Researcher: The target is a DUF211 domain-containing protein from Nitrososphaerota. The site mixes a strand's exposed backbone, greasy side chains, charged groups and a loop. How does a 78-residue minibinder satisfy the polar groups while covering the nonpolar ones?

The target sequence is MPCSSGRRFSAARLPGFRFNAFNLVHLTLPRSVKGGVSKHPPSLARLVLDILKPHVPDLIDFCRALSAVDGVRRVSAVVVEVDVETDTVKITIEGRDIDFEKVREKVKEMGAAVHSVDEVVFEQ

The starting binder is SEELYKEMKKEILEELKEALPEYSDYVSFNLYEEEYLKIRIKFIQRPEDPEKNEEIIVIIMKKIEEIIDEVYEKYKNQ

A model of the two together, with the target as the first chain:
């Protein structure tokens, strides 16, 4: 069974300013250090993934492996659907200066697939 | 300064608003105009080929990162 039908997304002919999500909570980046912008560009701080995962490794081991990726400080997961051979999992990864490619590589190493990226947050 | 940071962020958002609609056949975007950059991405339809789906994700993430880095370099050198 695929990761839901995906029908709730709009075909945007306009720019992506369709505001159907009211998640207004934002992490404030405090520490612009010097006169001007920070010494580093905004970097990936939060990543929400829709993942299709084989039953093995189990969810705890899967999340533990993701938490070992550089920059990752927190991994939380919600099982959305359980099928005969796979689980659909929504995983939230938080940290500082997360490397998306390394996260993606780890997911593939464990036999899983990233079906979508639902949210990204970049911050100093 | 905080003023330069706000200008940089605004320019990043403007560039994203211009660039991301190129991918609108596959995804829709919501951009949050706050002190940080938040993008919500929703796939409209998934290709039946998982490798194609992953390719689109990689392209979009790279484009976002490129825009952020390009604008940052502009402001860093001001």
């Amino acid at each position: 069974m695929p990761c839901s039908s995906g029908r709730r997304f709009s075909a945007a002919r306009l720019p992506g300013f369709r505001f159907n999500a009211f998640n207004l909570v934002h992490l404030t980046l405090p520490r612009s250090v010097k006169g001007g912008v920070s010494k580093h560009p905004p970097s990936l701080a939060r990543l929400v993934l829709d993942i299709l995962k084989p039953h093995v490794p189990d969810l705890i081991d899967f999340c533990r492996a993701l938490s070992a990726v550089d920059g990752v400080r927190r991994v939380s997961a919600v099982v959305v659907e359980v099928d005969v051979e796979t689980d659909t999992v929504k995983i939230t990864i938080e940290g500082r200066d997360i490397d998306f490619e390394k996260v993606r590589e780890k997911v593939k190493e464990m036999g899983a697939a990233v079906h979508s990226v639902d949210e990204v947050v970049f911050e100093q | 300064s905080e003023e330069l940071y706000k200008e940089m962020k605004k320019e990043i958002l403007e560039e994203l608003k211009e660039a991301l609609p190129e991918y609108s056949d596959y995804v829709s975007f919501n951009l949050y105009e706050e002190e940080y950059l938040k993008i919500r991405i929703k796939f409209i339809q998934r290709p039946e080929d998982p490798e194609k789906n992953e390719e689109i994700i990689v392209i979009i993430m790279k484009k976002i990162e490129e825009i952020i880095d390009e604008v940052y370099e502009k402001y860093k050198n001001q």

Modeller: All the structures and outcomes here are computed predictions, with nothing measured. In the starting model, the binder's second strand pairs with the target strand around D118 and V120. Its second helix lies across target F100, R104 and F122, and both helices reach the target loop from G36 to P42. Each round compares an edit with the incumbent, the best design so far.

Researcher: What does I57V do in the binder's second helix?

Modeller: Predicted affinity is essentially unchanged, and the starting design remains the incumbent. I57 touches target F100 and S116. Valine, one carbon smaller, keeps F100 and exchanges S116 for V117 as the binder moves. That nonpolar contact may offset the lost bulk.

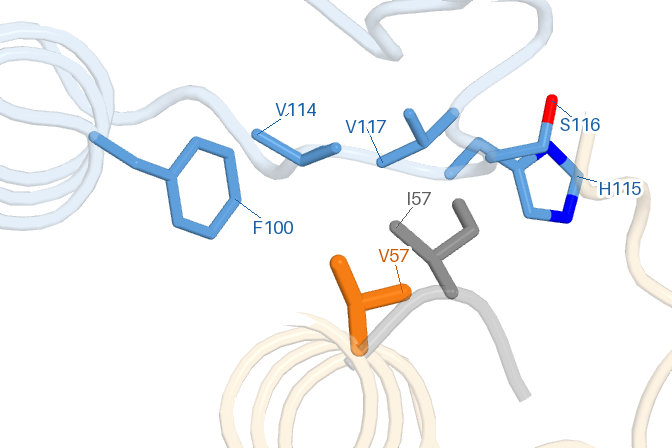
Binder edit I57V near target F100, S116 and V117, with the old side chain gray, the new one orange and target residues blue. Each close-up shows one of several predicted models, with close polar atoms joined by dashes; only those that persist from model to model count as bonds in the text.

Researcher: And I41E, in the second strand?

Modeller: It ranks worse. I41 rests against target V117 and makes a backbone hydrogen bond with D118, whereas glutamate finds no lasting partner. The binder moves, gaining a bond from its S28 to target N23 but losing contacts with G36 and V121. A carboxylate probably suits neither the greasy valine nor the acidic neighbours.

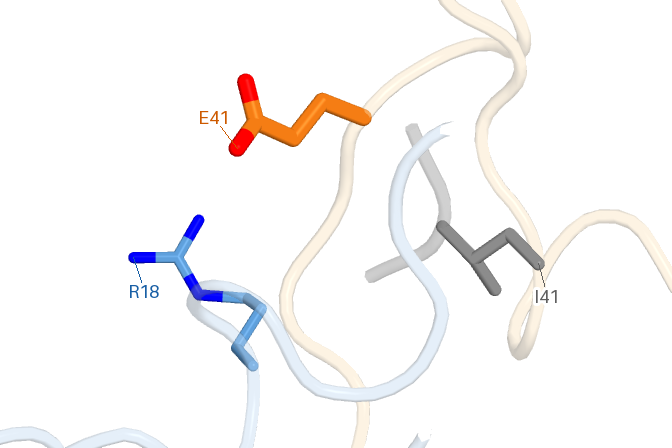
I41E with target R18, the old binder overlaid on the new pose.

Researcher: What about Y72K, late in the second helix?

Modeller: Predicted affinity decreases sharply. Y72 lies against target V37, S38, H40 and P41 and hydrogen-bonds to the backbone of S38, K39 and H40. With lysine, no reliable placement of the binder emerges. A flexible, charged chain presumably cannot replace a broad ring bearing a hydroxyl.

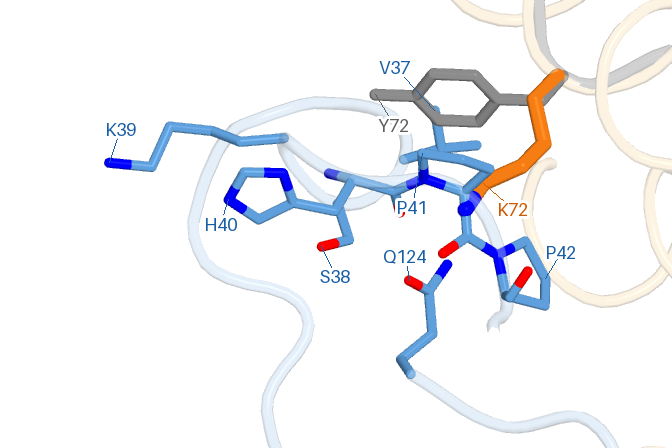
Y72K overlaid on the earlier design's pose, with target V37 through P42 and Q124.

Researcher: How does Y72Q compare with the incumbent?

Modeller: It is predicted to bind more weakly. Glutamine keeps only P41 from the tyrosine's contacts, and binder M8 loses target P42. New contacts with target Q124, F122 and L44 do not compensate. Both replacements suggest that polarity alone is insufficient and that this loop favors the tyrosine's shape.

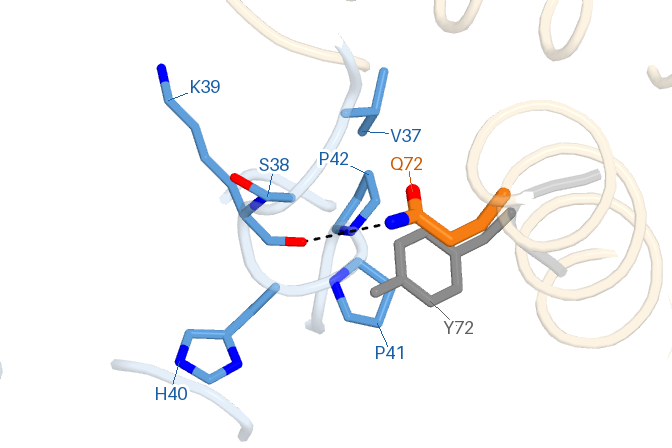
Y72Q beside the target loop from V37 to P42.

Researcher: What happens with M61W, midway along that helix?

Modeller: It ranks far worse. M61 fits against target F100 and V120, while the tryptophan variant has no dependable bound arrangement. Both residues are hydrophobic, so the likely difficulty is shape: a rigid double ring cannot bend into a space as methionine can.

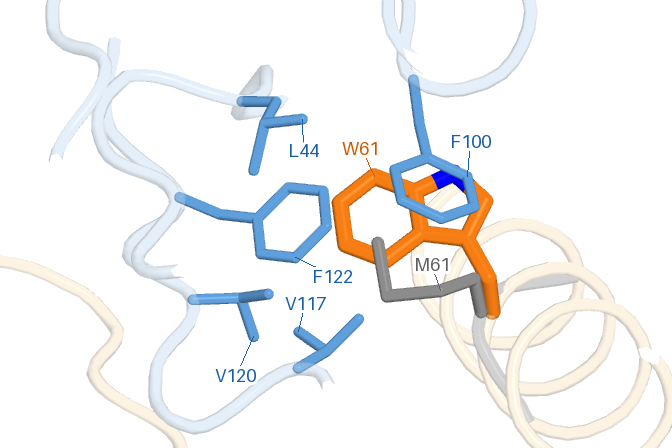
M61W overlaid on the earlier design's pose, with target L44, F100, V117, V120 and F122.

Researcher: Back in the second strand, what does I39Q do?

Modeller: It is expected to reduce affinity. I39 meets target V120 through both its side chain and backbone hydrogen bonding. Glutamine only grazes N23 and L24, and the displaced binder loses its contacts with G36 and between its M8 and target P42. Isoleucine's fit probably helps keep the strands aligned.

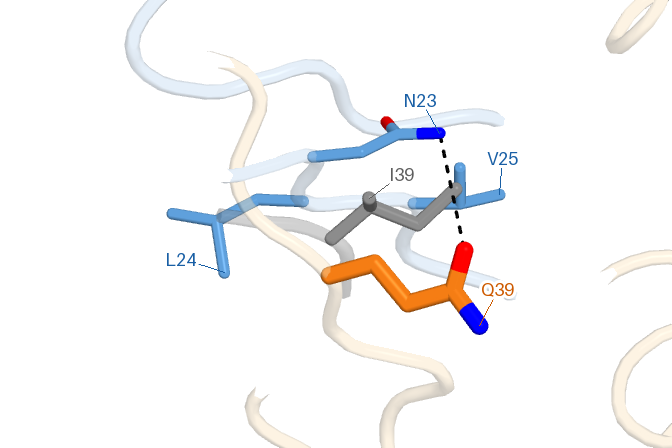
I39Q with target N23, L24 and V25, the old binder overlaid on the new pose.

Researcher: What about D25K, in the first helix?

Modeller: Predicted affinity increases, and D25K becomes the incumbent. The binder settles differently, but neither aspartate nor lysine has a persistent target contact, so contacts do not explain the gain. Reversing the charge might affect the helix or longer-range electrostatics.

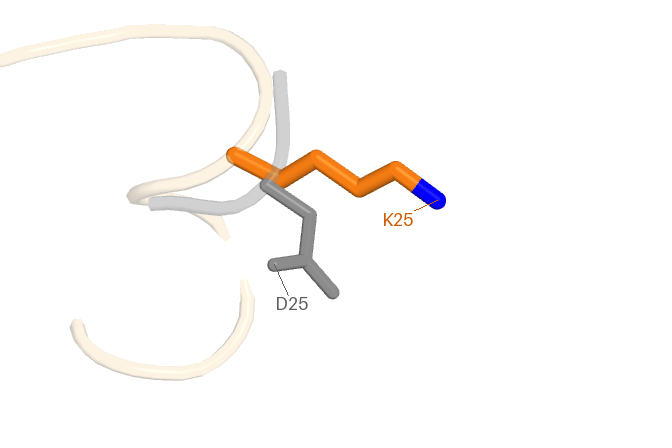
D25K, the old binder overlaid on the new pose, with no target residue near enough to draw.

Researcher: With D25K carried forward, how does E3D fare?

Modeller: It ranks worse. Neither residue holds onto the target from the start of the first helix. As the binder moves, its L4 loses target G36 while its Y5 gains V37. The charge is the same, so the shorter side chain may act through local helix geometry.

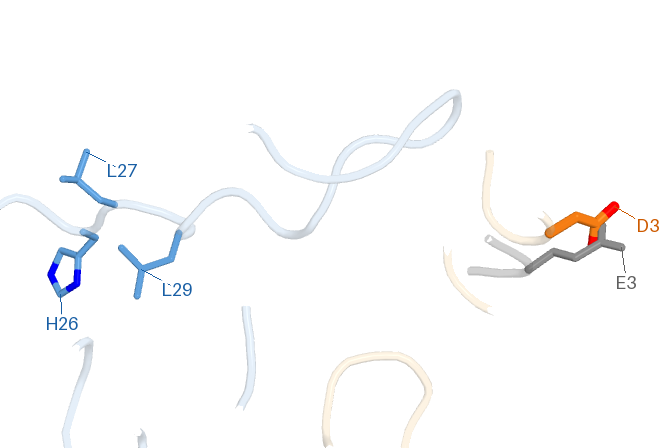
E3D with target H26, L27 and L29.

Researcher: And I41V, in the second strand?

Modeller: The variant is predicted to bind more weakly. In this comparison, the incumbent's strand is modelled in a different register, with I41 touching target V120 and bonding to its backbone. Valine merely brushes D118, E119 and V120. Together with I41E, this suggests the position needs both nonpolar character and isoleucine's reach.

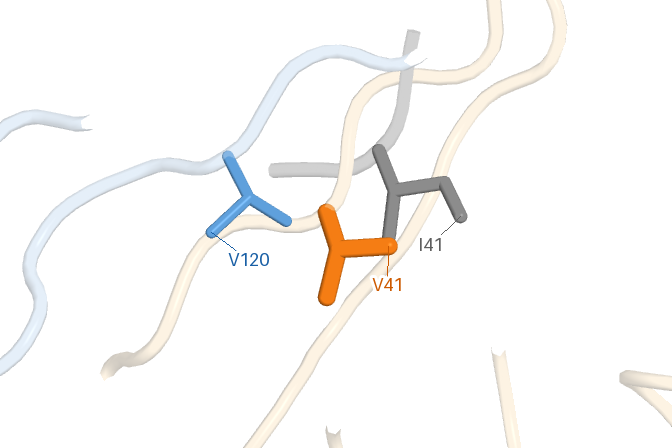
I41V with target V120, the old binder overlaid on the new pose.

Researcher: What does A19G do in the first helix?

Modeller: Predicted affinity decreases. Neither residue engages the target consistently, so the interface offers no explanation. Glycine makes a backbone more flexible and may weaken the helix.

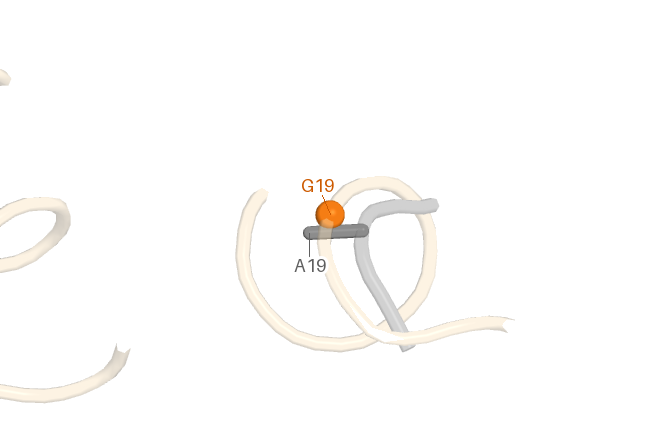
A19G, the old binder overlaid on the new pose, with no target residue in drawing range.

Researcher: And E7D, earlier in that helix?

Modeller: It is expected to reduce affinity. Position 7 has no stable target partner either way, but the binder moves and its L4 again loses target G36. Aspartate is less suited to helices than glutamate, which could disturb the end that meets the loop.

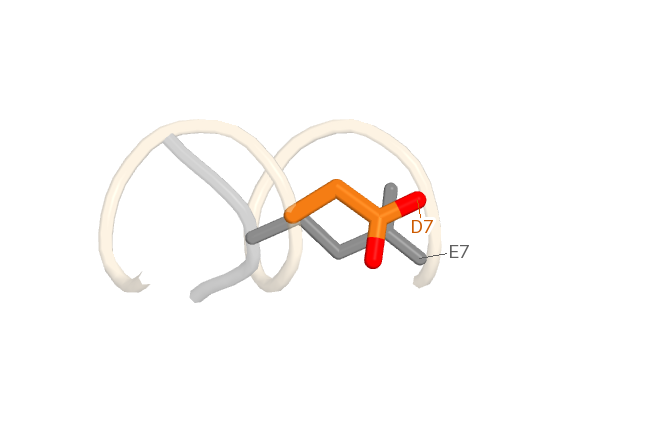
E7D, the old binder overlaid on the new pose, with no target residue close enough to show.

Researcher: How does I39V fare in the second strand?

Modeller: It ranks much worse. In the incumbent's model for this comparison, I39 touches target P42 and pairs with the backbone of F122. Valine instead touches V25 and bonds to the backbones of H26 and V120. As with I39Q, binder S1 and L4 lose target G36, and M8 loses P42. Isoleucine's particular size and shape seem to position the whole binder.

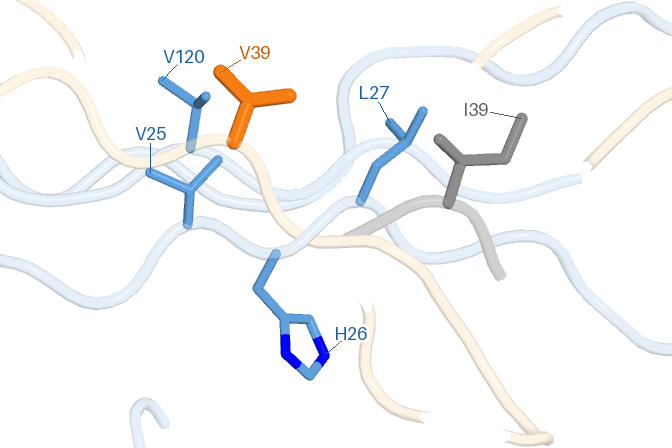
I39V with target V25, H26, L27 and V120, the old binder overlaid on the new pose.

Researcher: What about M61I, in the second helix?

Modeller: Predicted affinity decreases steeply. Isoleucine keeps target F100 but loses V120. In the rearranged complex, binder I57 loses target S116, binder N53 loses its bond to target H115, and the salt bridge to target E119 passes from R40 to K38. With M61W, this points to a need for a long, flexible, unbranched side chain.

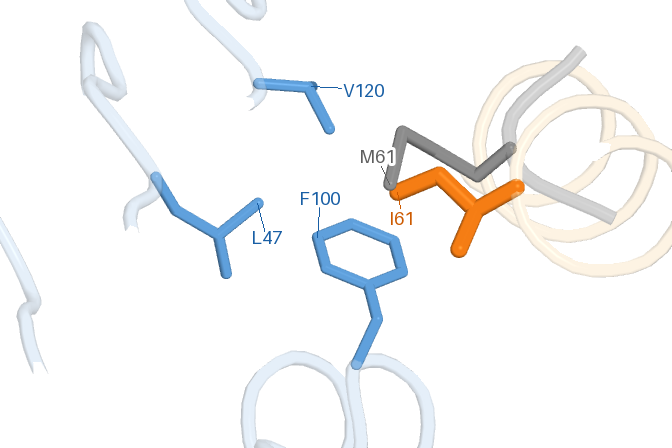
M61I with target L47, F100 and V120.

Researcher: What does E2R do, near the binder's amino terminus?

Modeller: The design ranks worse. Its placement changes, yet neither residue has a regular target contact, leaving the cause unclear. One possibility is that a positive charge is less welcome than a negative one at the start of a helix.

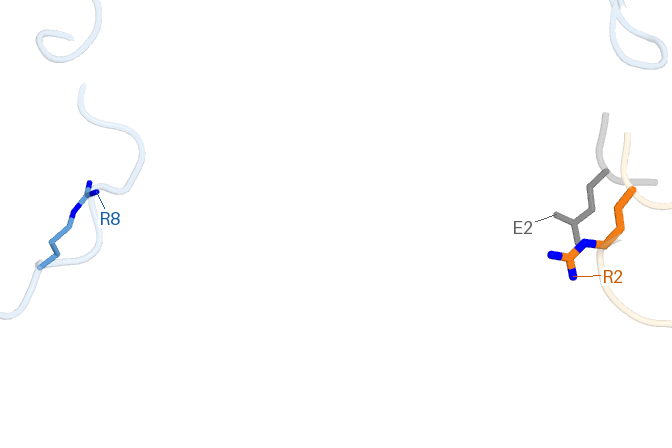
E2R with target R8.

Researcher: And E33R, in the first strand?

Modeller: It is predicted to bind more weakly. Neither side chain stays in touch with the target. The binder moves and its Y5 gains target V37 and a hydrogen bond to Q124, which does not explain a loss. Added positive charge is evidently no general route to a better prediction.

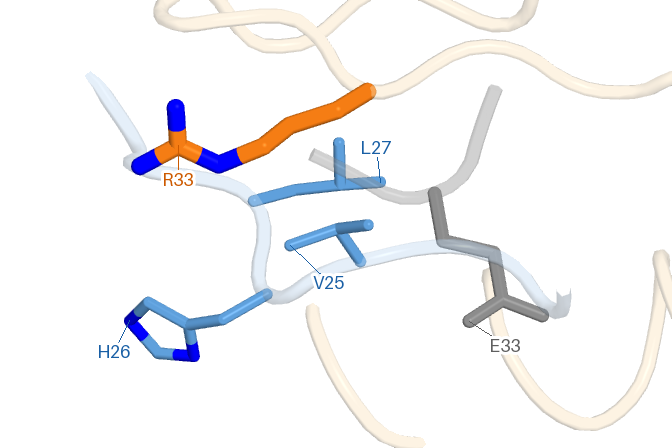
E33R with target V25, H26 and L27, the old binder overlaid on the new pose.

Researcher: What happens with D69I, in the second helix?

Modeller: Predicted affinity decreases. D69 just skims target P41, and isoleucine makes no sustained contact. The binder moves, with K38 replacing R40 in the salt bridge to target E119. The edit may simply leave a greasy side chain without a partner.

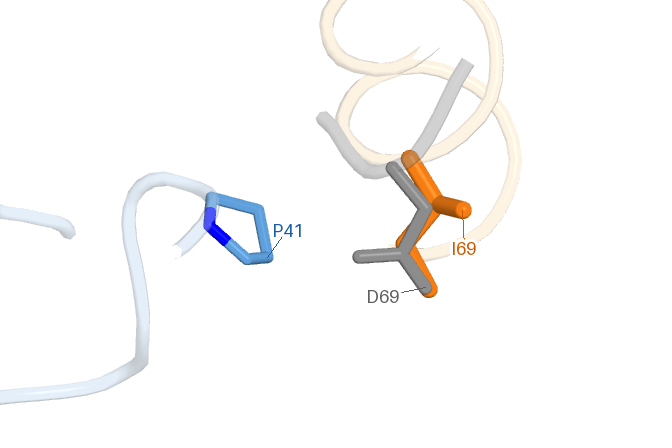
D69I with target P41.

Researcher: How about K10Y, in the first helix?

Modeller: It is expected to reduce affinity. The binder sits differently, but the ring finds no lasting target contact, and the lysine has none to lose. The contacts leave this result unexplained.

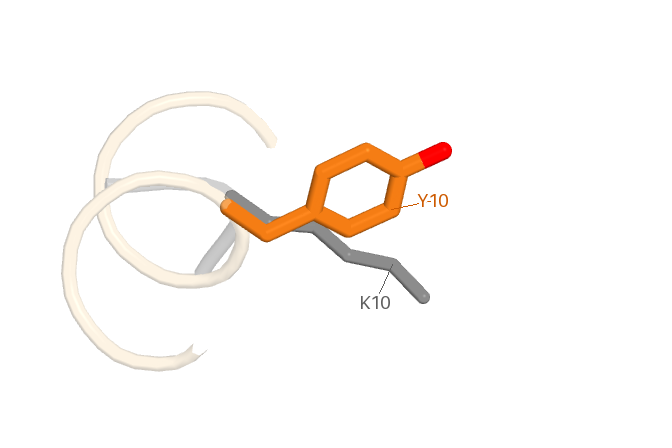
K10Y, the old binder overlaid on the new pose, with no target residue near enough to appear.

Researcher: And Y5N, in the same helix?

Modeller: It is expected to enhance affinity, making D25K/Y5N the incumbent. Y5 leans on target Q124. Asparagine touches V37 and hydrogen-bonds to Q124 and to both the side chain and backbone of S38. As the binder adjusts, its R46 also meets target H115 and bonds to its backbone. A compact amide, able to donate and accept hydrogen bonds, seems to suit this polar spot.

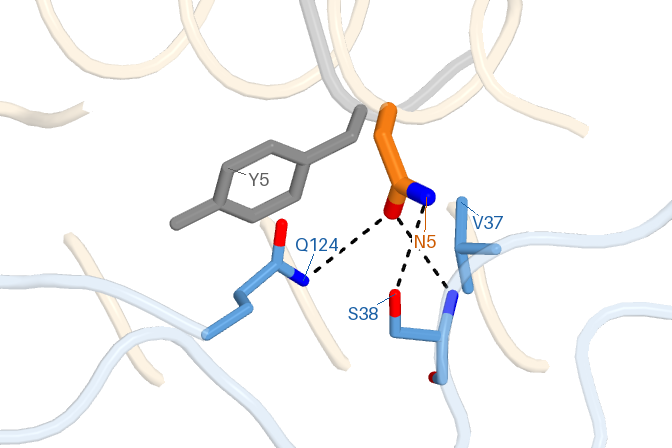
Y5N with target V37, S38 and Q124, the old binder overlaid on the new pose.

Researcher: What does I64L do in the second helix?

Modeller: It ranks far worse, so the incumbent stays. Both isomers touch target F122, but binder S1 loses target G35 and N5 loses a hydrogen bond to target S38. Moving the branch point may disturb packing that positions the first helix, though these small changes hardly account for so large a drop.

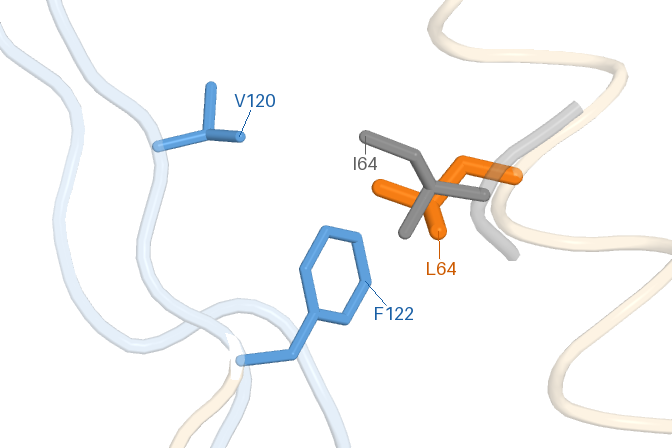
I64L with target V120 and F122.

Researcher: Which design is best overall?

Modeller: D25K/Y5N, which ranks far better than the start and has a confidently predicted interface. Its sequence is SEELNKEMKKEILEELKEALPEYSKYVSFNLYEEEYLKIRIKFIQRPEDPEKNEEIIVIIMKKIEEIIDEVYEKYKNQ

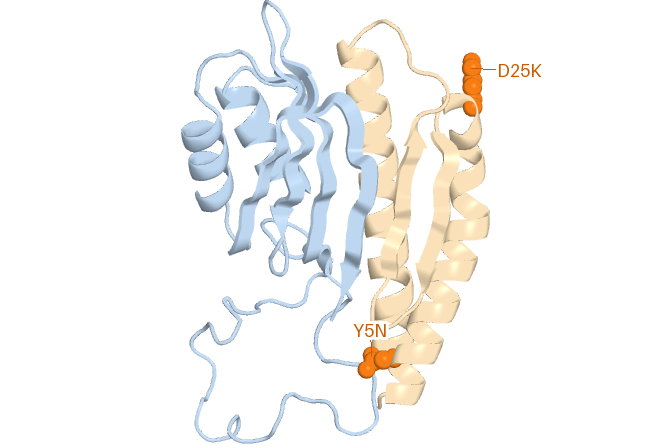
The whole final complex, with the target pale blue, the binder pale orange and the side chains changed by D25K/Y5N as orange spheres.

Researcher: So what does this target want from a binder?

Modeller: The predictions favor a strand that pairs with target D118, V120 and F122, with isoleucine at binder positions 39 and 41. Beside it, they favor flexible methionine at 61 against target F100 and V120, and isoleucine at 64 against F122. Position 57 accepts isoleucine or valine. Salt bridges from binder R40 to target E119 and from binder E54 to target R104 flank this core, though no edit tests them directly.

At the target loop, the predictions favor tyrosine at binder 72, for its ring and hydrogen bonding, and asparagine at 5 for target S38 and Q124. Lysine at 25 helps for reasons the contacts do not reveal.

They disfavor polar or shorter replacements for the strand isoleucines, bulky or branched residues at 61, and even a swap of isomers at 64. Away from the interface, they argue against glycine or aspartate substitutions in the first helix, and against adding arginine or hydrophobic groups that have no partner.